Notebook: edits to a nanobody against an Imm8 family immunity protein

The target is an Imm8 family immunity protein from Pirellulaceae, and the sequence used may be one domain of it: MRAEIHHLESNDHVDWNAFLQYQSPDPYDDFGWFHLTVGATDVLGGNDFQVCVATPRAVGRIKHDKFVPGILVDQYDAATVEKAIRDRVESVCGHSWEELVGQLRVFMQWEYEGMAGS
The binder is a nanobody, and its starting sequence is: QVQLQESGGGLVQAGGSLRLSCAASGRTENIIFMGWFRQAPGKEREFVAAVVWDDGKTYYADSVKGRFTISRDNAKNTVFLQMNSLKPEDTAVYYCAGFLAVSSSSPGPENAYWGKGTQVTVSS

The predicted pose of the binder on its target:
């Protein structure tokens, strides 16, 4: 089975259309947070994830750091960011949903992170 | 607790080559990406190159594209920077950086690790 993005939003903008119109003051030095609902082709529903997308220059000024990016982009424009998120998430394949989540959690914050065993 | 150890810096004539290495040790199981940054005297630290650990995708600053190549050895948690066609403008301290995911109920801010740096000097 393969991971599928069912919903994608920017946490920093009122909606996705507002993000699509965003023009960074410096597209080589920017970052943002995104909310995803991710499912699979053979699974009804999905889980929620959050990911930070950054340019390498935004990362390079972190000294012990303000954030941990899960995805890098060369330039922080809406088309580049959307493609990077979709490419990275949709590259995740596995034999079960648990296997997919295990891979997705490497670079994104899972909605159930830290709730196991409660 | 990740430790980064750079090596391979030195003095080289313009047009020459150097290969930098950075070995990561300690708790390295959640590496997201590793890379190289550099800082010349009186300038801000600038991005040079990075490699994403899971898929091997690479990123380069425009000033080094076509001359520098980043690569990795997953088995040894090591990243390399092959620097060809070196210019005096490449003179700087080169820092290895590693970025790791937090596996907790909330992401921690302390997942960026930096090496001590290695000097690269390119004479004309």
């Amino acid at each position: 089975m393969r991971a599928e993005i069912h919903h994608l939003e920017s946490n920093d903008h009122v909606d996705w259309n507002a993000f699509l119109q965003y023009q960074s003051p410096d597209p080589y030095d920017d970052f943002g947070w995104f909310h995803l609902t991710v499912g699979a082709t053979d699974v009804l529903g999905g889980n929620d994830f959050q990911v930070c997308v950054a340019t390498p220059r935004a990362v390079g000024r972190i000294k012990h750091d303000k954030f941990v990016p899960g995805i890098l982009v060369d330039q922080y424009d809406a088309a580049t960011v959307e493609k990077a998120i979709r490419d990275r998430v949709e590259s995740v394949c596995g034999h079960s949903w648990e296997e997919l989540v295990g891979q997705l959690r490497v670079f994104m914050q899972w909605e159930y992170e830290g709730m196991a065993g409660s | 607790q990740v430790q980064l150890q750079e090596s391979g810096g030195g003095l080289v004539q313009a047009g020459g080559s150097l290969r930098l290495s950075c070995a990561a040790s300690g708790r390295t199981e959640n590496i997201i990406f590793m890379g190289w940054f550099r800082q010349a005297p009186g300038k801000e630290r600038e991005f040079v190159a990075a490699v994403v650990w899971d898929d091997g995708k690479t990123y380069y600053a425009d000033s080094v594209k076509g001359r520098f190549t980043i690569s990795r050895d997953n088995a040894k948690n090591t990243v390399f920077l092959q620097m060809n066609s070196l210019k005096p403008e490449d003179t700087a301290v080169y820092y290895c950086a590693g970025f790791l995911a937090v596996s907790s109920s909330s992401p921690g801010p302390e997942n960026a690790y930096w090496g001590k740096g290695t000097q690269v000097t390119v004479s004309s």
Every structure and every effect described here is computed by a structure prediction model, and no experiment has confirmed any of it.

Design 1 makes one edit to the template, meaning the best design so far and here the starting one: A50Q, in CDR2. Effect of A50Q on target engagement: predicted to be reduced relative to the template. Neither version is placed on the target with any confidence, so there are no contacts to compare. Glutamine is larger and more polar than alanine, which may suit this position poorly. The template stays as it is.

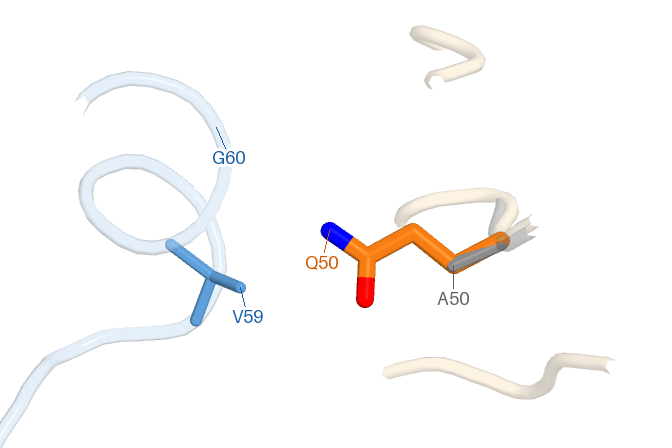
Close-up of A50Q, with the old binder laid onto the new pose; the old side chain is gray, the new one orange, and the target's V59 and G60 blue. The close-ups each come from a single predicted structure, whose polar contacts are dashed; some don't hold up in repeat predictions, and the text doesn't count them.

Design 2 makes four edits: F33M in CDR1, and S105Y, E110H and A112K in CDR3. Binding-wise, the combined variant is impaired, according to the prediction. Again the model offers no dependable placement before or after. One possible factor is the loss of the aromatic ring at 33, but four edits move together and none can be blamed alone. The template is kept.

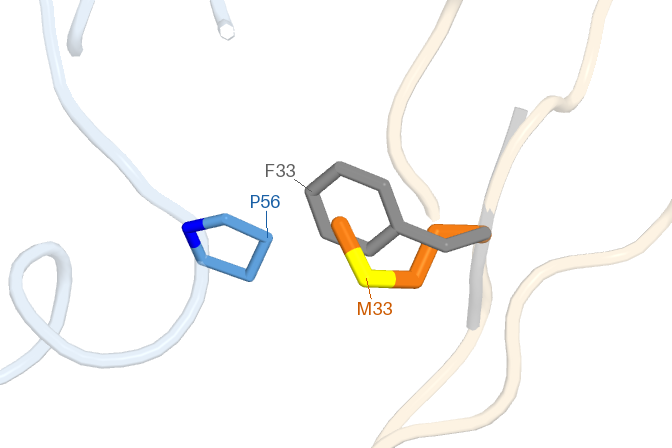
Close-up of F33M, with the old binder laid onto the new pose and the target's P56 drawn.

Design 3 makes one edit, F33L, in CDR1. What F33L does, basically, is reduce predicted binding. The pose is uncertain on both sides of the edit, so the contacts cannot say why. Leucine is nonpolar like phenylalanine but has no ring, which hints that position 33 wants an aromatic side chain and not just a greasy one. F33 stays in the template.

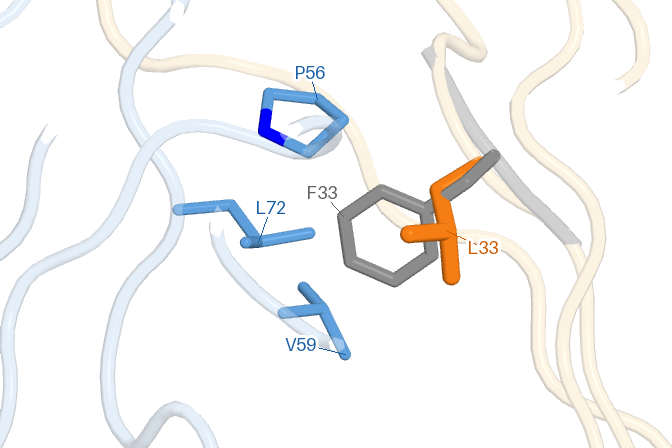
Close-up of F33L, with the old binder laid onto the new pose and the target's P56, V59 and L72 drawn.

Design 4 makes four edits: A50S and Y59F in CDR2, and F99G and S105Y in CDR3. When they are introduced into the template together, predicted binding to the target is weakened. No reliable contacts exist for either version. F99G strips away a whole aromatic side chain, which may well cost something, though the result belongs to the group. None of the four is carried forward.

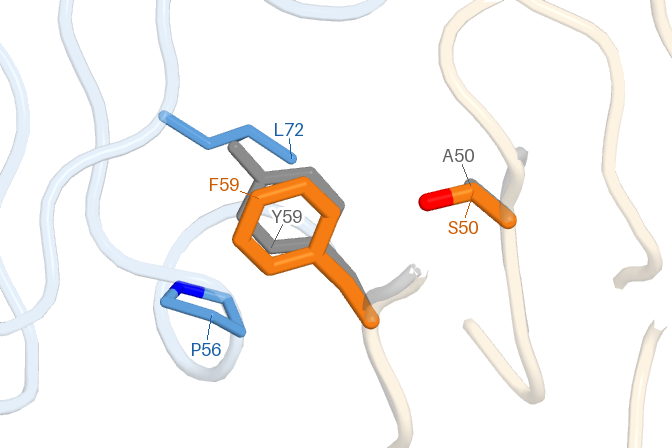
Close-up of Y59F and A50S, with the old binder laid onto the new pose and the target's P56 and L72 drawn.

Design 5 makes one edit, Y59L, in CDR2. As a variant of the template, Y59L is predicted to be a weaker binder of the target. With both poses unsettled, the reason has to come from the side chains: leucine gives up both the ring and the hydroxyl of tyrosine, and either loss could matter. Y59 stays.

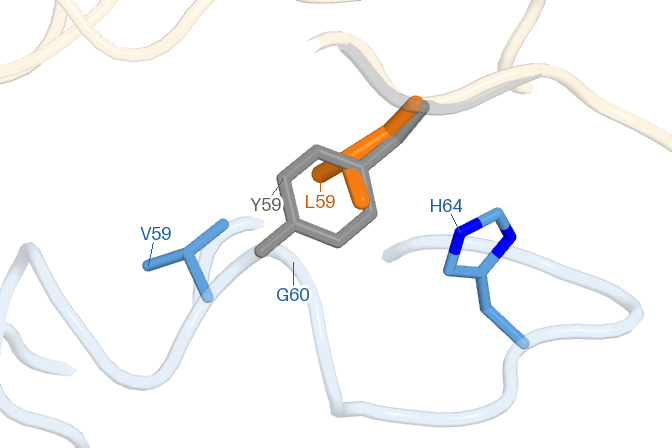
Close-up of Y59L, with the old binder laid onto the new pose and the target's V59, G60 and H64 drawn.

Design 6 makes one edit, I32L, in CDR1. It would seem that I32L leaves predicted affinity for the target higher. The starting design has no trustworthy pose, whereas the new one does, with L32 resting against the target's V106 and F107. Leucine and isoleucine are equally nonpolar and equal in size, so the difference probably lies in shape. L32 is carried forward, and this design is the new template.

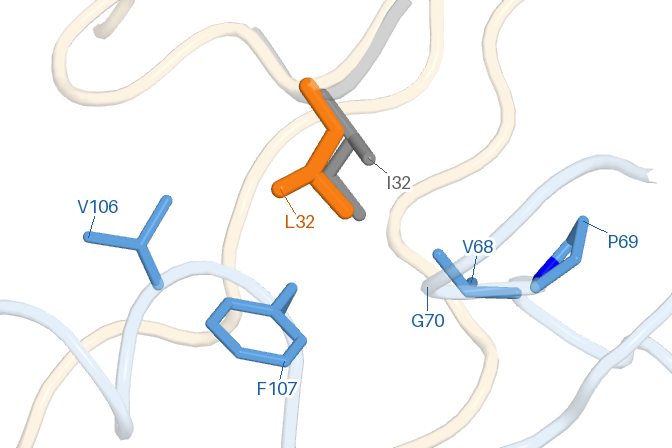
Close-up of I32L, with the target's V68, P69, G70, V106 and F107 drawn.

Design 7 makes two edits: F33L in CDR1 and E110A in CDR3. Effect of the pair on target engagement: predicted to be greatly reduced relative to the template. In the template, F33 sits against the target's P69 and L72, while E110 has no lasting contact. With both edits the confident pose is gone. The missing ring at 33 is the likelier cause, since F33L is also unfavorable alone, but E110A is not tested separately. Neither edit is kept.

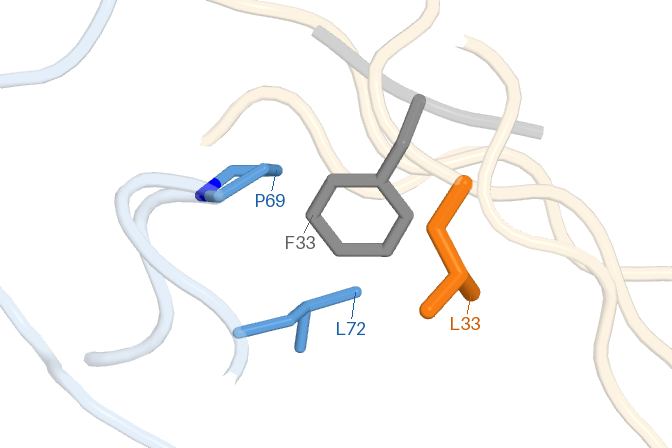
Close-up of F33L, with the target's P69 and L72 drawn.

Design 8 makes four edits: L32Y in CDR1, and S104Y, P107A and G108S in CDR3. Binding-wise, the variant is impaired, again by prediction. The template's L32 lies on the target's V106 and F107; S104 only grazes E113, G108 only grazes V68, and P107 makes no steady contact. The variant loses its confident placement. Tyrosine is bulkier and more polar than leucine, which may not suit the spot beside V106 and F107, although the other three edits could contribute. The template is unchanged.

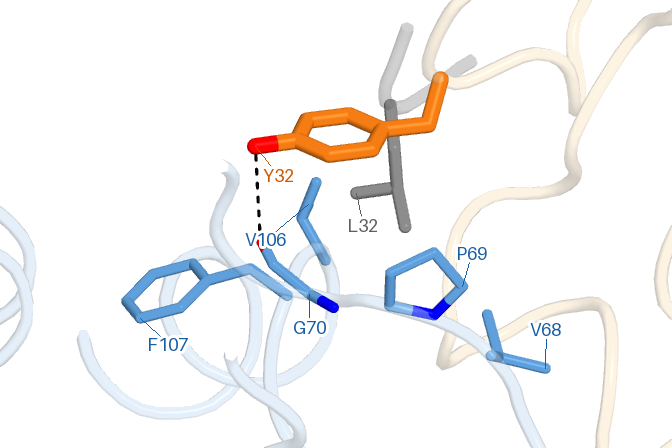
Close-up of L32Y, with the target's V68, P69, G70, V106 and F107 drawn.

Design 9 makes four edits: N30L and L32K in CDR1, and S104A and S105Y in CDR3. What they do together, basically, is reduce predicted binding by a large margin. Before the edits, L32 covers the target's V106 and F107, N30 has a marginal contact with V106, S104 has another with E113, and S105 has none. Afterwards no contact can be trusted. A charged lysine in place of leucine against two nonpolar residues is a plausible cause, not an isolated one. All four edits are dropped.

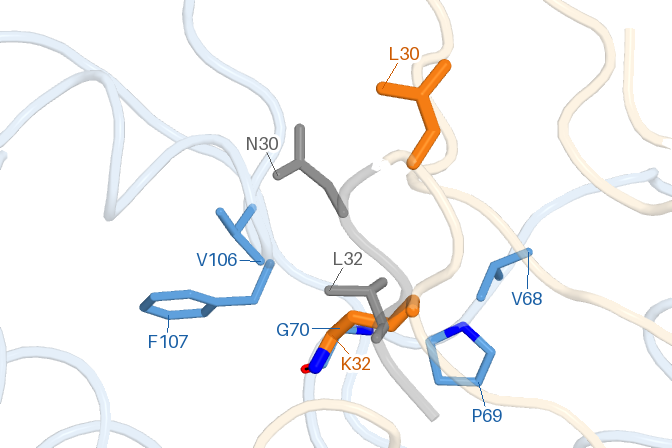
Close-up of L32K and N30L, with the target's V68, P69, G70, V106 and F107 drawn.

Design 10 makes four edits: F33L in CDR1, and P107L, P109V and N111S in CDR3. When they are introduced into the template, predicted binding to the target is weakened severely. The template has F33 against the target's P69 and L72, N111 against V68, and P109 just reaching D65; P107 is not engaged. The variant has no confident pose. Losing the ring at 33 again looks costly, but N111S also shortens a side chain that makes contact, so the blame is shared. The template stands.

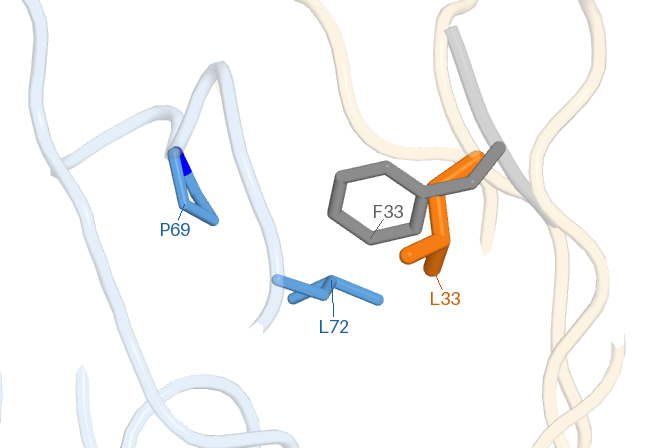
Close-up of F33L, with the variant laid onto the earlier design's pose and the target's P69 and L72 drawn.

Design 11 makes two edits in CDR3: E110R and A112K. As a variant of the template, the pair is predicted to be a stronger binder of the target. E110 has no steady contact and A112 only brushes V68. R110 now lies on the target's V68 and its side chain hydrogen-bonds to the backbone of R105. The side chain of K112 hydrogen-bonds to the backbone of V59 and I62, and the residue also sits against D65, with a backbone-to-backbone hydrogen bond there. The binder shifts as a whole: P107 gains R105, while A101 loses V106 and N111 loses V68. Long, positively charged side chains seem able to reach polar backbone that the old residues do not. Both edits are carried forward, their shares unknown.

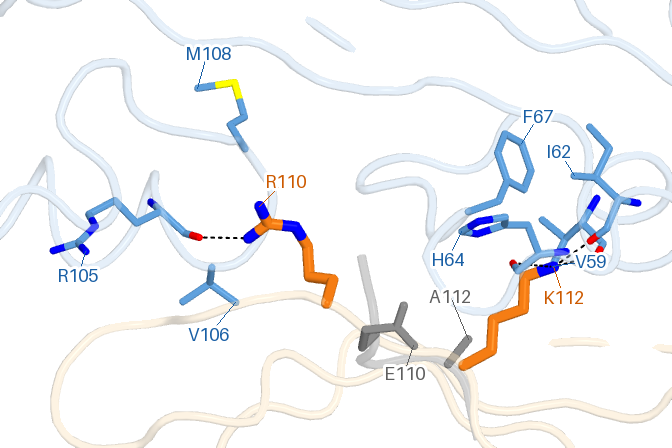
Close-up of E110R and A112K, with the old binder laid onto the new pose and the target's V59, I62, H64, F67, R105, V106 and M108 drawn.

Design 12 makes one edit, F33Y, in CDR1. It would seem that F33Y leaves predicted affinity for the target much higher. F33 packs against the target's P69 and L72; Y33 stays on L72 and its side chain hydrogen-bonds to the backbone of P69. The binder's A101 also regains V106. The likely reason is simple: tyrosine keeps the ring and adds a hydroxyl that can hydrogen-bond. Y33 is carried forward.

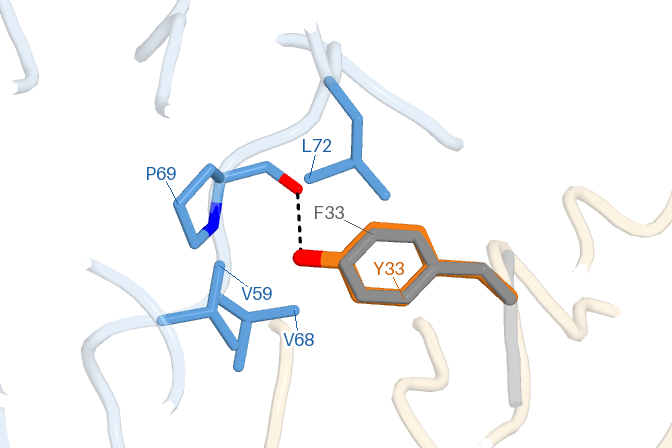
Close-up of F33Y, with the target's V59, V68, P69 and L72 drawn.

Design 13 makes four edits: N30I in CDR1, and V102S, S103T and P107G in CDR3. Effect of the group on target engagement: predicted to be improved relative to the template. Residue 30 touches the target's V106 both before and after. Positions 102 and 103 have no steady contact in either version, and G107 keeps only faint contact with R105 and E113 where P107 packed on R105. Elsewhere, the binder's F47 gains the target's R57. Nonpolar isoleucine may be a better neighbor for V106 than asparagine, but the contacts do not settle which edit helps. All four are carried forward.

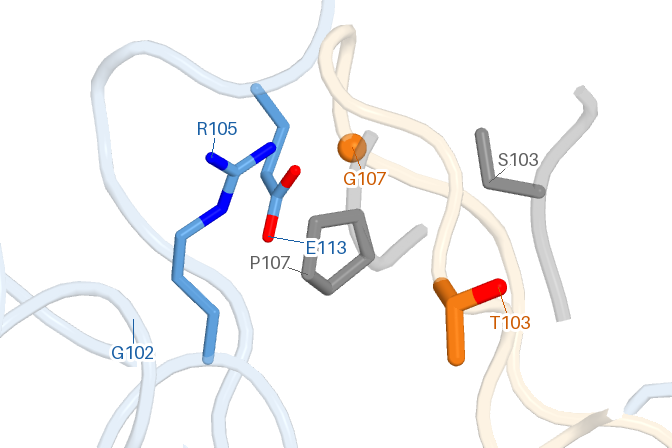
Close-up of P107G and S103T, with the target's G102, R105 and E113 drawn.

Design 14 makes one edit, L32F, in CDR1. Binding-wise, the L32F variant is badly impaired in the prediction. The template's L32 rests on the target's V106 and F107; with phenylalanine the confident pose disappears. Both side chains are nonpolar, so the larger, flat ring probably fits this spot poorly. L32 stays.

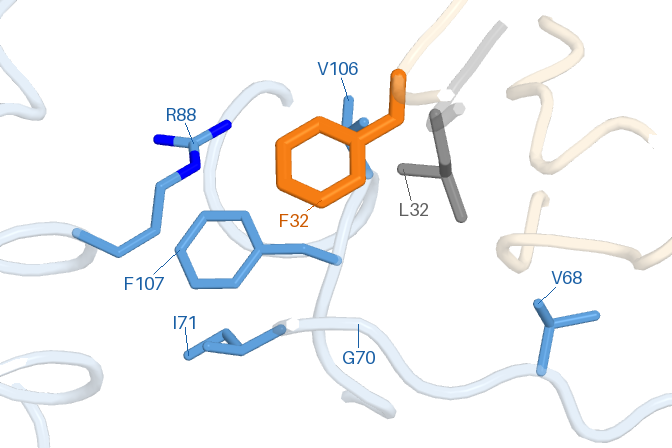
Close-up of L32F, with the target's V68, G70, I71, R88, V106 and F107 drawn.

Design 15 makes one edit, V52T, in CDR2. What V52T does, basically, is leave predicted binding about as it was. V52 hardly meets the target's L72, while T52 packs against it, and the binder's K57 gains a salt bridge with D74. These contacts look favorable, yet no clear gain follows, and they do not explain why. The template keeps V52.

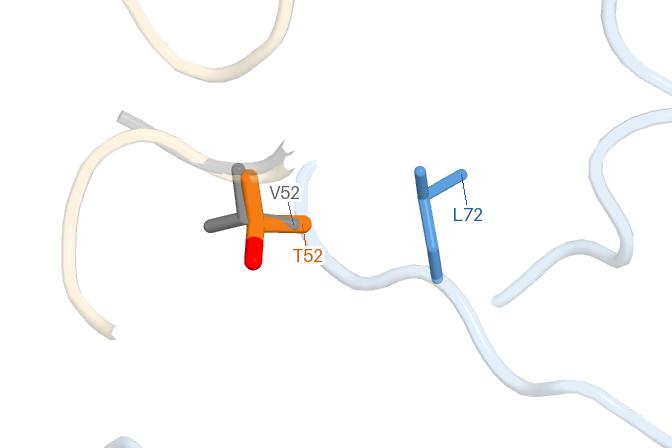
Close-up of V52T, with the target's L72 drawn.

Design 16 makes one edit, K57Y, in CDR2. When K57Y is introduced into the template, predicted binding to the target is weakened by a wide margin. K57 has only a slight contact with the target's D74. Y57 packs on W33, I62 and K63 instead, and the binder moves. F47 loses R57, R110 loses its hydrogen bond to the backbone of M108, and K112 loses the one to the backbone of H64. The new aromatic contacts apparently do not repay those losses. K57 stays.

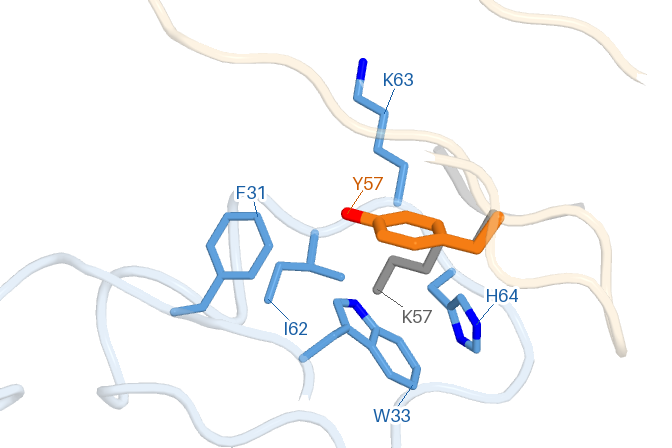
Close-up of K57Y, with the old binder laid onto the new pose and the target's F31, W33, I62, K63 and H64 drawn.

Design 17 makes four edits: I30T and Y33K in CDR1, and P109I and R110Y in CDR3. As a variant of the template, the group is predicted to be a far weaker binder of the target. The template has I30 on the target's V106, Y33 on L72 with a hydrogen bond to the backbone of P69, and R110 on V68 with hydrogen bonds to the backbone of R105 and M108; P109 only skims K66. No confident pose survives. Replacing Y33 and R110 puts two well-connected positions at risk at once, though the edits are not separated. None is kept.

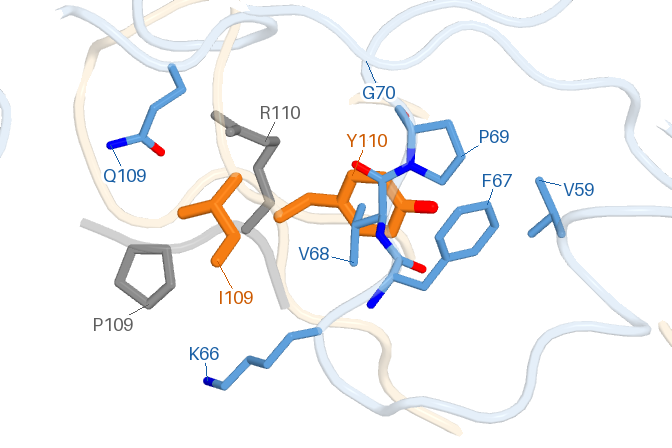
Close-up of R110Y and P109I, with the variant laid onto the earlier design's pose and the target's V59, K66, F67, V68, P69, G70 and Q109 drawn.

The best design overall is design 13, predicted to be far better than the start. It carries I32L, E110R, A112K, F33Y, N30I, V102S, S103T and P107G, and its sequence is: QVQLQESGGGLVQAGGSLRLSCAASGRTEIILYMGWFRQAPGKEREFVAAVVWDDGKTYYADSVKGRFTISRDNAKNTVFLQMNSLKPEDTAVYYCAGFLASTSSSGGPRNKYWGKGTQVTVSS

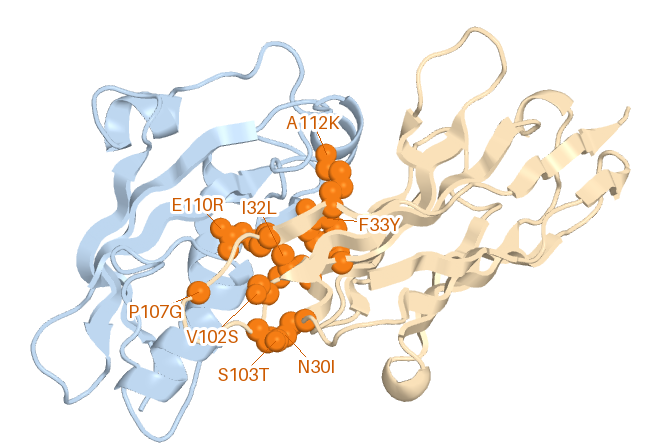
The whole final complex, with the target pale blue, the binder pale orange, and the side chains that differ from the start shown as orange spheres.

What this target wants, as far as the predictions go, is a nonpolar CDR1 contact flanked by side chains that hydrogen-bond to its backbone. At binder position 32, leucine against the target's V106 and F107 is favored; isoleucine and phenylalanine are each worse in direct comparisons, and tyrosine and lysine appear only in losing groups. Position 33 wants a ring plus a hydroxyl, to cover L72 and reach the backbone of P69. Leucine is worse there alone, and methionine and lysine lose in company.

Y59 is best left alone: it packs on P56, L72, V73 and D74 and hydrogen-bonds to the backbone of L72. Leucine is worse there, and phenylalanine falls in a losing group. At 110 and 112, long positive side chains are favored as a pair, bonding to the backbone of R105 and M108 and of I62 and H64. Isoleucine at 30 suits V106, but its own share is unproven. In CDR2, A50 and K57 are better kept than changed to glutamine and tyrosine, while threonine at 52 is neutral.

The main things to avoid are bulk at 32, loss of the ring at 33, and new contacts that pull the binder out of its pose.